# Fitting a nanobody to a helical face of RecX

How can a binder cover an oily patch while satisfying the charges around it? That is the problem posed by regulatory protein RecX from Anaerolineae, where helices display alanine, leucine and isoleucine among acidic side chains, beside a loop bearing an arginine.

Target sequence: MLQSKKRVADAIDYLQEQATLDAAYRRDDDIVHYEKIILVLKRMGYRRAVAYLKTEAAIWRAMKRKQEYDLYRVVLNMVLPPK

Starting nanobody (VHH): QVQLQESGGGLVQAGGSLRLSCAASGRTSSNYAMGWFRQAPGKEREFVAAVFLKTGSTYYADSVKGRFTISRDNAKNTVFLQMNSLKPEDTAVYYCAGASRNRRGLRPDSPSYWGKGTQVTVSS

Predicted structure:
């Protein structure tokens, strides 16, 4: 339980950093995705947040939107237990 | 209010090295990230490198990866940019920038804080 909270906090830090970098590159459209995921990670319980991330990854993969899919996959890898 | 002061610019031959410094003063406790942008004549200001103060994470523009290193001295609120293997296309005014804990603070057109810039000229 404590370890999942740390993994979630690390994922939020990563997303905040990515949003800051995308602003530096004037990539404002991508920032919306980071903010949405941050809100989910802060507002939902761990199990619900993981289910949301898995659902979004599946949707973006089905739409052949690789960039969005890869973002959700990276976040999932950060919040799920290792290996 | 945060004030940023760059130093260390100058003229250097291609292949040479230069180290830029950016000293932050004022209300620095809210600083989330510090970084460097550059602007060549007739071009838009572009991102160069950033360090995130909470995590220590560093990020670089592709054009400078492997040649430039950003670092910091938290005791003095100073950020450094070590620039090695300089090329004529690195010639620009280099600006230090600071971001507070919001995503809009490091934007090239509306930063939370800018320095006045320091000129780097790389001759061939």

Numbering runs sequentially along each chain, without an antibody scheme. Every structure here, and every gain or loss in binding, is a computational estimate rather than a measurement. Each round makes substitutions in the parent, the best binder so far.

At the start, the binder's framework residues Phe37 and Phe47 cover target Ala24, and its Glu44 forms a salt bridge with target Arg26. Among its binding loops, CDR2 meets target Asp13, Glu17, Thr20 and Leu21, while CDR3 reaches from target Thr20 to Asp28.

## The loops around target Glu17 and Thr20

Round 1. Would phenylalanine in place of Tyr32, aspartate in place of Ala50 and arginine in place of Leu106 likely compromise the binder's hold?

Result: Yes, the predicted hold is far weaker. Binder Leu106 originally rests against target Thr20, while Tyr32 only grazes the helix and Ala50 has no steady contact. The variant cannot be placed reliably, perhaps because the new charges are costly to bury.

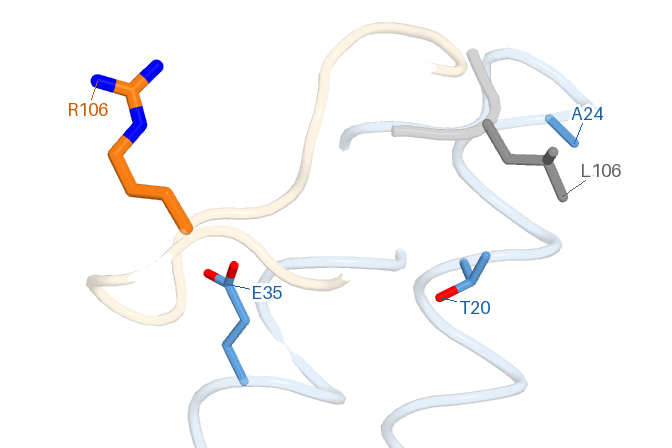
Arginine (orange) in place of Leu106 (gray), overlaid on the parent's pose, with target Thr20, Ala24 and Glu35 in blue. Dashes in these pictures mark polar contacts in a single prediction; the text counts only contacts that most of the models share.

Round 2. Suppose the binder had glutamate in place of Tyr32 and asparagine in place of Thr55. Would it become a poorer binder?

Result: Yes, it is predicted to be poorer. Binder Thr55 lies against target Asp13 and hydrogen-bonds to target Glu17. The new contacts are uncertain, but asparagine may miss that geometry, and glutamate may be repelled by the same acids.

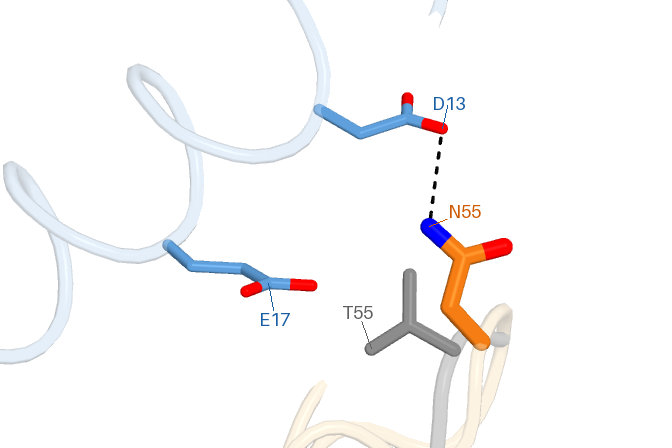
Asparagine in place of Thr55, with target Asp13 and Glu17.

Round 3. Do phenylalanine in place of Tyr32 and threonine in place of Phe52 impair binding?

Result: Yes, modelled binding is severely impaired. The ring of binder Phe52 spans target Glu17, Thr20 and Leu21, a surface that threonine is probably too small to cover. No dependable arrangement emerges, and either substitution could contribute.

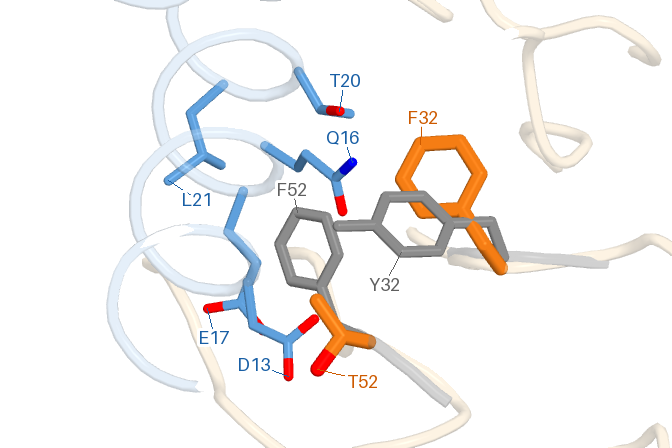
Threonine in place of Phe52 and phenylalanine in place of Tyr32, overlaid on the parent's pose, with target Glu17, Thr20 and Leu21.

Round 4. Could leucine in place of Tyr59 and phenylalanine in place of Arg103 weaken the interaction?

Result: Yes, it is expected to weaken. Binder Tyr59 touches target Leu21 and makes a hydrogen bond to target Glu17 that a leucine side chain cannot supply. Binder Arg103 only brushes target Thr20, though its charge may suit the acidic surroundings. The variant's placement is unresolved, and the starting design remains the parent.

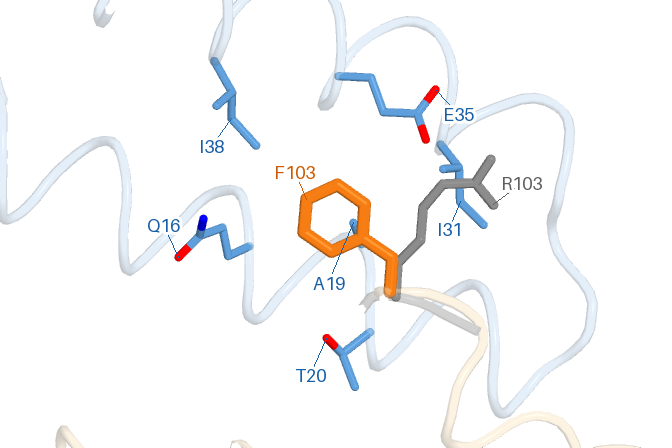
Phenylalanine in place of Arg103, with target Thr20, Ile31, Glu35 and Ile38.

## The acidic edges at target Asp13 and Glu35

Round 5. What's the binding verdict on arginine in place of Lys54, leucine in place of Asn102 and asparagine in place of Arg107?

Result: Favorable, with stronger predicted binding. Binder Asn102 has no steady partner, whereas leucine reaches target Gln16, Ala19 and Glu35. Binder Arg54 keeps the salt bridge to target Asp13, and Asn107 stays against target Ala23, trading a salt bridge with target Asp28 for a hydrogen bond. Binder Tyr32 also settles against target Gln16 and Thr20, hydrogen-bonding to the latter. The added packing plausibly helps, though no substitution is tested alone. All three are carried forward.

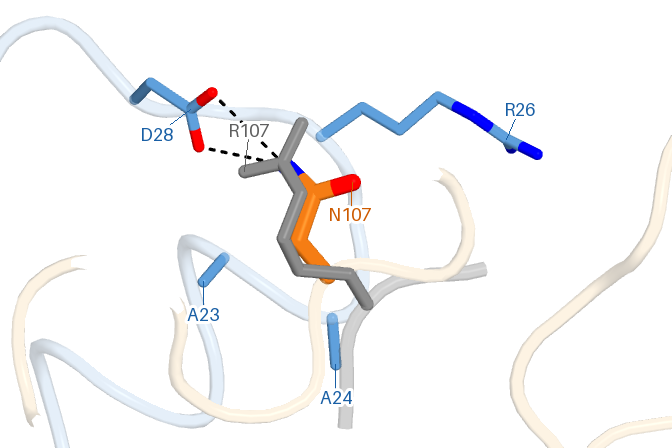
Asparagine in place of Arg107, with target Ala23, Ala24, Arg26 and Asp28.

Round 6. What consequence do histidine in place of Arg54 and arginine in place of Gly105 have for binding?

Result: Computed binding becomes weaker. Histidine, shorter and mostly neutral, loses the salt bridge to target Asp13, while binder Arg105 merely skims target Thr20 and Ala23, as glycine does. The binder shifts, its Tyr32 loses the hydrogen bond, and its Leu102 leaves target Gln16 and Ala19.

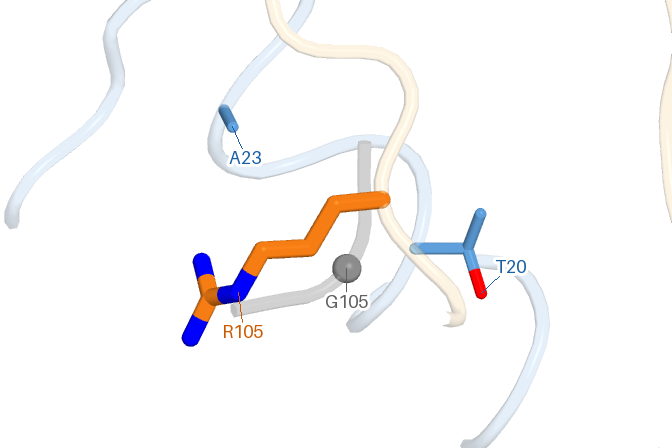
Arginine in place of Gly105, with target Thr20 and Ala23.

## The helix face from target Asp13 to Ala24

Round 7. Would phenylalanine in place of Tyr32 and glutamate in place of Leu106 likely loosen the binder's hold?

Result: Yes, the modelled hold loosens greatly. Phenylalanine lacks the hydroxyl for hydrogen-bonding to target Thr20, and glutamate puts a charge where leucine covers target Thr20 and Ala24. Either could explain why no convincing complex emerges.

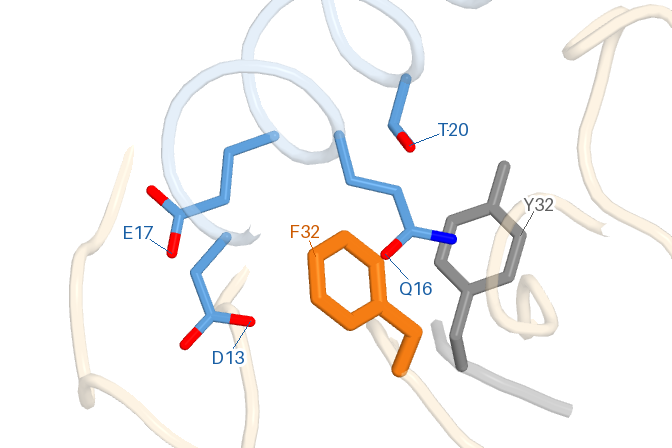
Phenylalanine in place of Tyr32, with target Gln16 and Thr20.

Round 8. Suppose leucine in place of Thr55 and isoleucine in place of Leu106 were present. Would this be a poorer binder?

Result: Yes, a far poorer one by prediction. Leucine cannot reproduce threonine's hydrogen bond to target Glu17. Isoleucine branches closer to the backbone than leucine and may fit less well over target Thr20 and Ala24, although the new contacts are too uncertain to tell.

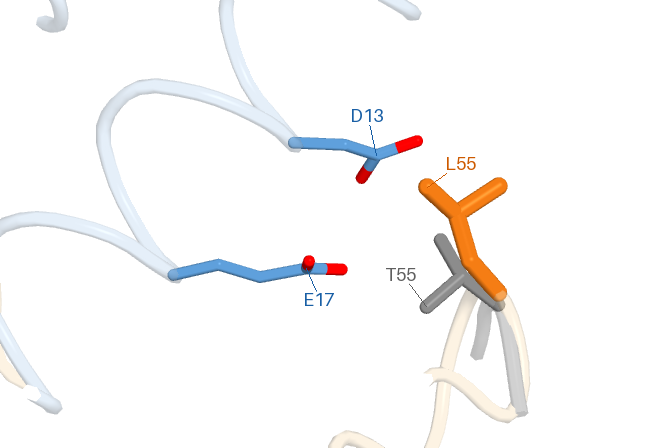
Leucine in place of Thr55, overlaid on the parent's pose, with target Asp13 and Glu17.

Round 9. Do glutamate in place of Tyr32, glutamate in place of Leu102 and serine in place of Arg104 impair binding?

Result: Yes, predicted binding falls sharply. Both glutamates replace side chains that lie against target Gln16, and one also faces target Glu35. Binder Arg104 hardly touches target Ala23, but removing it makes the binder more negative still. With no trustworthy placement, repulsion is only an inference.

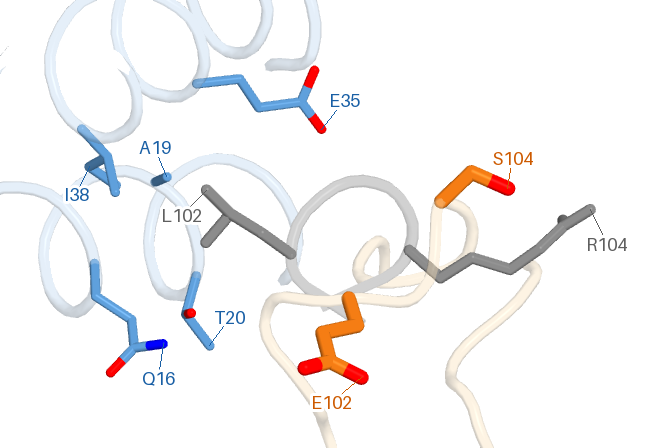
Glutamate in place of Leu102 and serine in place of Arg104, overlaid on the parent's pose, with target Gln16, Ala19 and Glu35.

Round 10. Could proline in place of Leu102, phenylalanine in place of Asn107 and threonine in place of Pro108 weaken the interaction?

Result: Yes, it is expected to weaken greatly. Binder Pro102 retains only target Gln16, and Phe107 gains target Ile31 but gives up the hydrogen bond to target Asp28. Binder Thr108 loses proline's packing against target Ala24 and Arg26. Moving a proline may reshape CDR3: the binder shifts, breaking its Tyr32 hydrogen bond and Glu44 salt bridge.

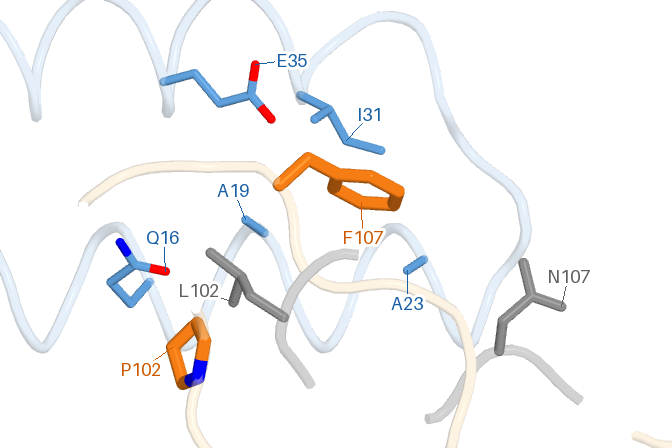
Phenylalanine in place of Asn107 and proline in place of Leu102, with the parent overlaid on the new pose, beside target Gln16, Ala23 and Ile31.

Round 11. What's the verdict on glutamate in place of Arg54 and tyrosine in place of Ser57?

Result: Unfavorable, with much weaker computed binding. Glutamate sets a like charge opposite target Asp13, arginine's salt-bridge partner. Tyrosine may crowd the spot where the small serine hydrogen-bonds to target Glu17. The variant finds no well-defined position.

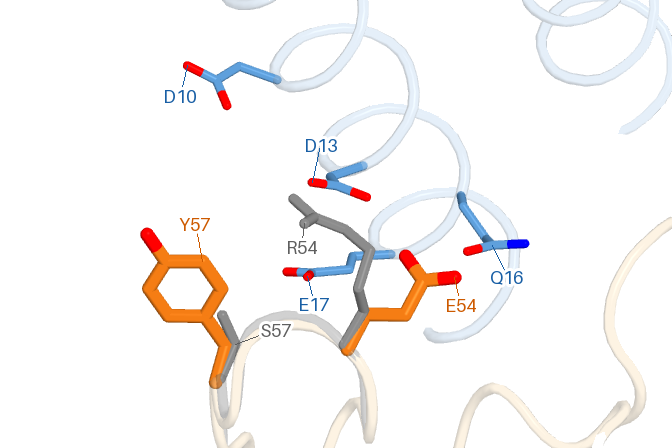
Tyrosine in place of Ser57 and glutamate in place of Arg54, overlaid on the parent's pose, with target Asp10, Asp13 and Glu17.

Round 12. What happens to binding with tyrosine in place of Phe52 and leucine in place of Gly105?

Result: It becomes far weaker in the model. Binder Phe52 presses against target Glu17 and Thr20, where an added hydroxyl may not fit. Binder Gly105 makes little contact but may allow a turn that leucine resists. No reliable structure distinguishes these explanations.

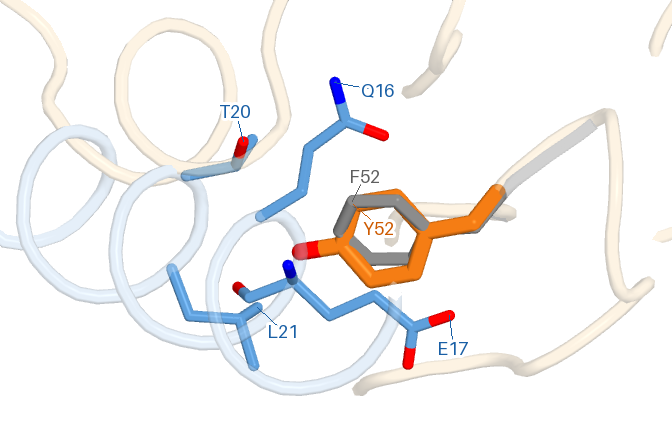
Tyrosine in place of Phe52, overlaid on the parent's pose, with target Glu17, Thr20 and Leu21.

## CDR3 and the neighboring target helix

Round 13. Would arginine in place of Phe52, tyrosine in place of Arg103 and methionine in place of Leu106 likely compromise the hold?

Result: Yes, a large loss is predicted. In this parent, binder Arg103 forms a salt bridge with target Glu35, which tyrosine cannot keep. The other substitutions alter two hydrophobic contacts with target Thr20, so the damage may be shared. Where the variant sits is unclear.

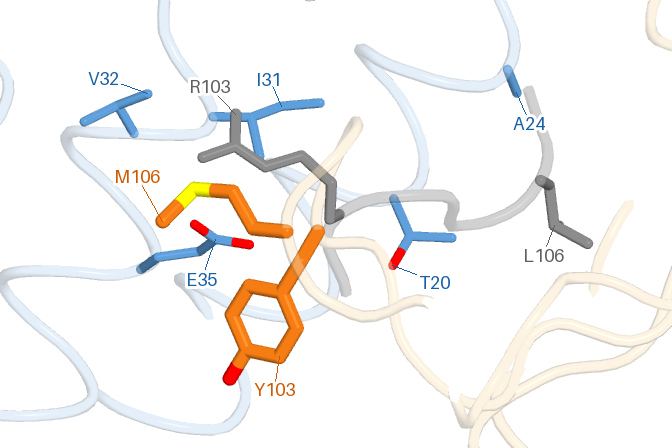
Tyrosine in place of Arg103 and methionine in place of Leu106, overlaid on the parent's pose, with target Thr20, Ala24 and Glu35.

Round 14. Suppose the binder carried phenylalanine in place of Leu102 and glycine in place of Leu106. Would it bind more poorly?

Result: Yes, far more poorly as modelled. Binder Phe102 keeps target Gln16 and Ala19 and exchanges target Glu35 for Ile38, but glycine has no side chain to cover target Thr20 and Ala24. That gap may explain why the binder shifts and loses its Tyr32 hydrogen bond and Glu44 salt bridge.

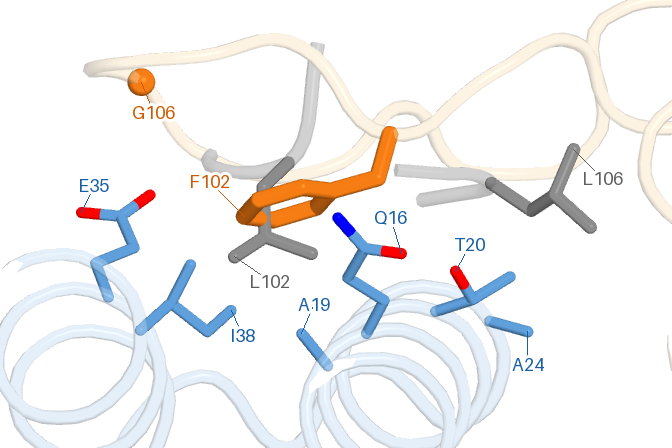
Phenylalanine in place of Leu102 and glycine in place of Leu106, with target Gln16, Thr20, Ala24 and Ile38.

Round 15. Do arginine in place of Asn107, glutamate in place of Asp109 and aspartate in place of Ser112 impair binding?

Result: Yes, computed binding is badly impaired. Binder Arg107 pairs with target Glu35, leaving asparagine's partners, target Ala23 and Asp28. In the shifted complex, target Arg26 loses its salt bridges to binder positions 44 and 109, while binder position 112 still has no steady contact. One new ion pair apparently cannot repay those losses.

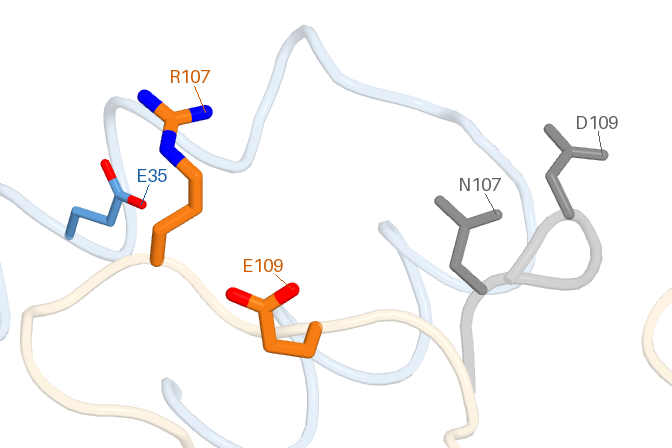
Arginine in place of Asn107 and glutamate in place of Asp109, with the parent overlaid on the new pose, beside target Glu35.

Round 16. Could serine in place of Arg101 and alanine in place of Pro111 weaken the interaction?

Result: Unlikely; it is predicted to strengthen. Neither binder position touches the target steadily before or after, so the contacts do not explain the gain. Both substitutions join the parent.

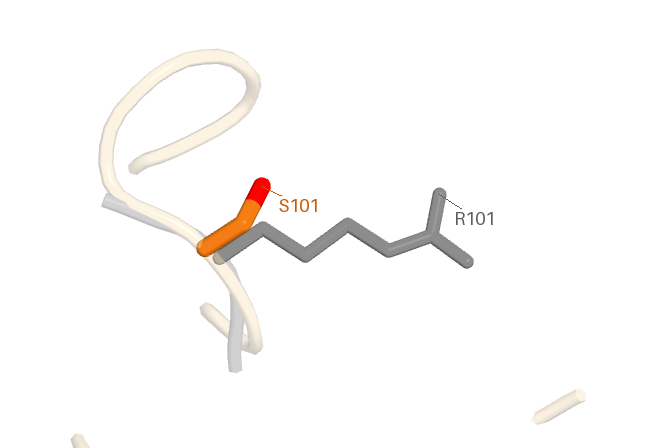
Serine in place of Arg101, with no target residue close enough to draw.

Round 17. What's the binding verdict on histidine in place of Tyr59 and tyrosine in place of Leu102?

Result: Favorable, with stronger modelled binding. Binder His59 keeps target Leu21 and gives up the hydrogen bond to target Glu17, instead packing against and hydrogen-bonding to target Tyr25. Binder Tyr102 leaves target Ala19 but adds target Ile31 and Ile38 to Gln16 and Glu35. This broader coverage may outweigh binder Tyr32 losing its contact with target Gln16 and hydrogen bond to target Thr20. Both substitutions are kept.

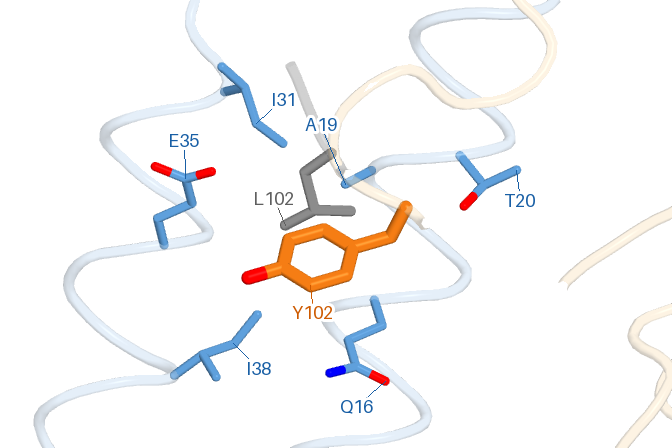
Tyrosine in place of Leu102, with target Gln16, Ile31, Glu35 and Ile38.

## The whole interface

The best design comes from round 17 and carries Arg54, His59, Ser101, Tyr102, Asn107 and Ala111. Its interface is confidently modelled, and it is predicted to bind far better than the start.

Final sequence: QVQLQESGGGLVQAGGSLRLSCAASGRTSSNYAMGWFRQAPGKEREFVAAVFLRTGSTHYADSVKGRFTISRDNAKNTVFLQMNSLKPEDTAVYYCAGASSYRRGLNPDSASYWGKGTQVTVSS

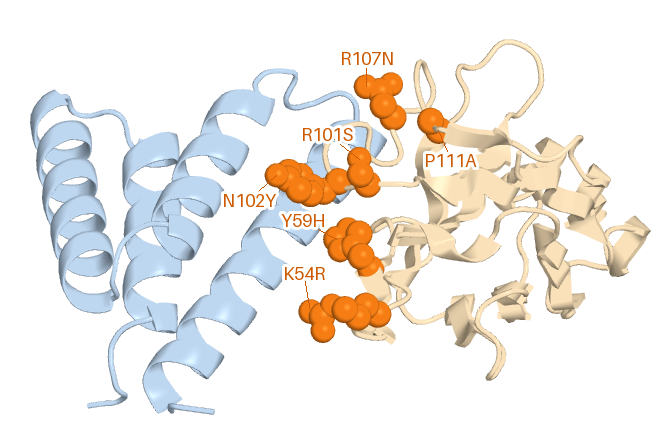
The final complex, with the target pale blue, the binder pale orange and side chains that differ from the start as orange spheres.

The predictions favor a hydrophobic center, with binder Tyr32, Phe37, Phe47, Phe52, Leu106 and Pro108 covering target Thr20, Leu21, Ala24 and Tyr25. Around it they favor matched polar partners: binder Arg54 for target Asp13, the small hydroxyl side chains of binder Thr55 and Ser57 for target Glu17, and binder Glu44 and Asp109 for target Arg26. At the edges, they favor binder His59 beside target Tyr25 together with binder Tyr102 against the target's isoleucines.

They disfavor combinations that put acids at binder positions 32, 54 or 102, move CDR3's Pro108, or replace binder Phe52 or Leu106, even conservatively. Because substitutions always come in groups, each single-position preference is an inference. Overall, the predictions favor extending contact at the edges while the center and its salt bridges stay in place.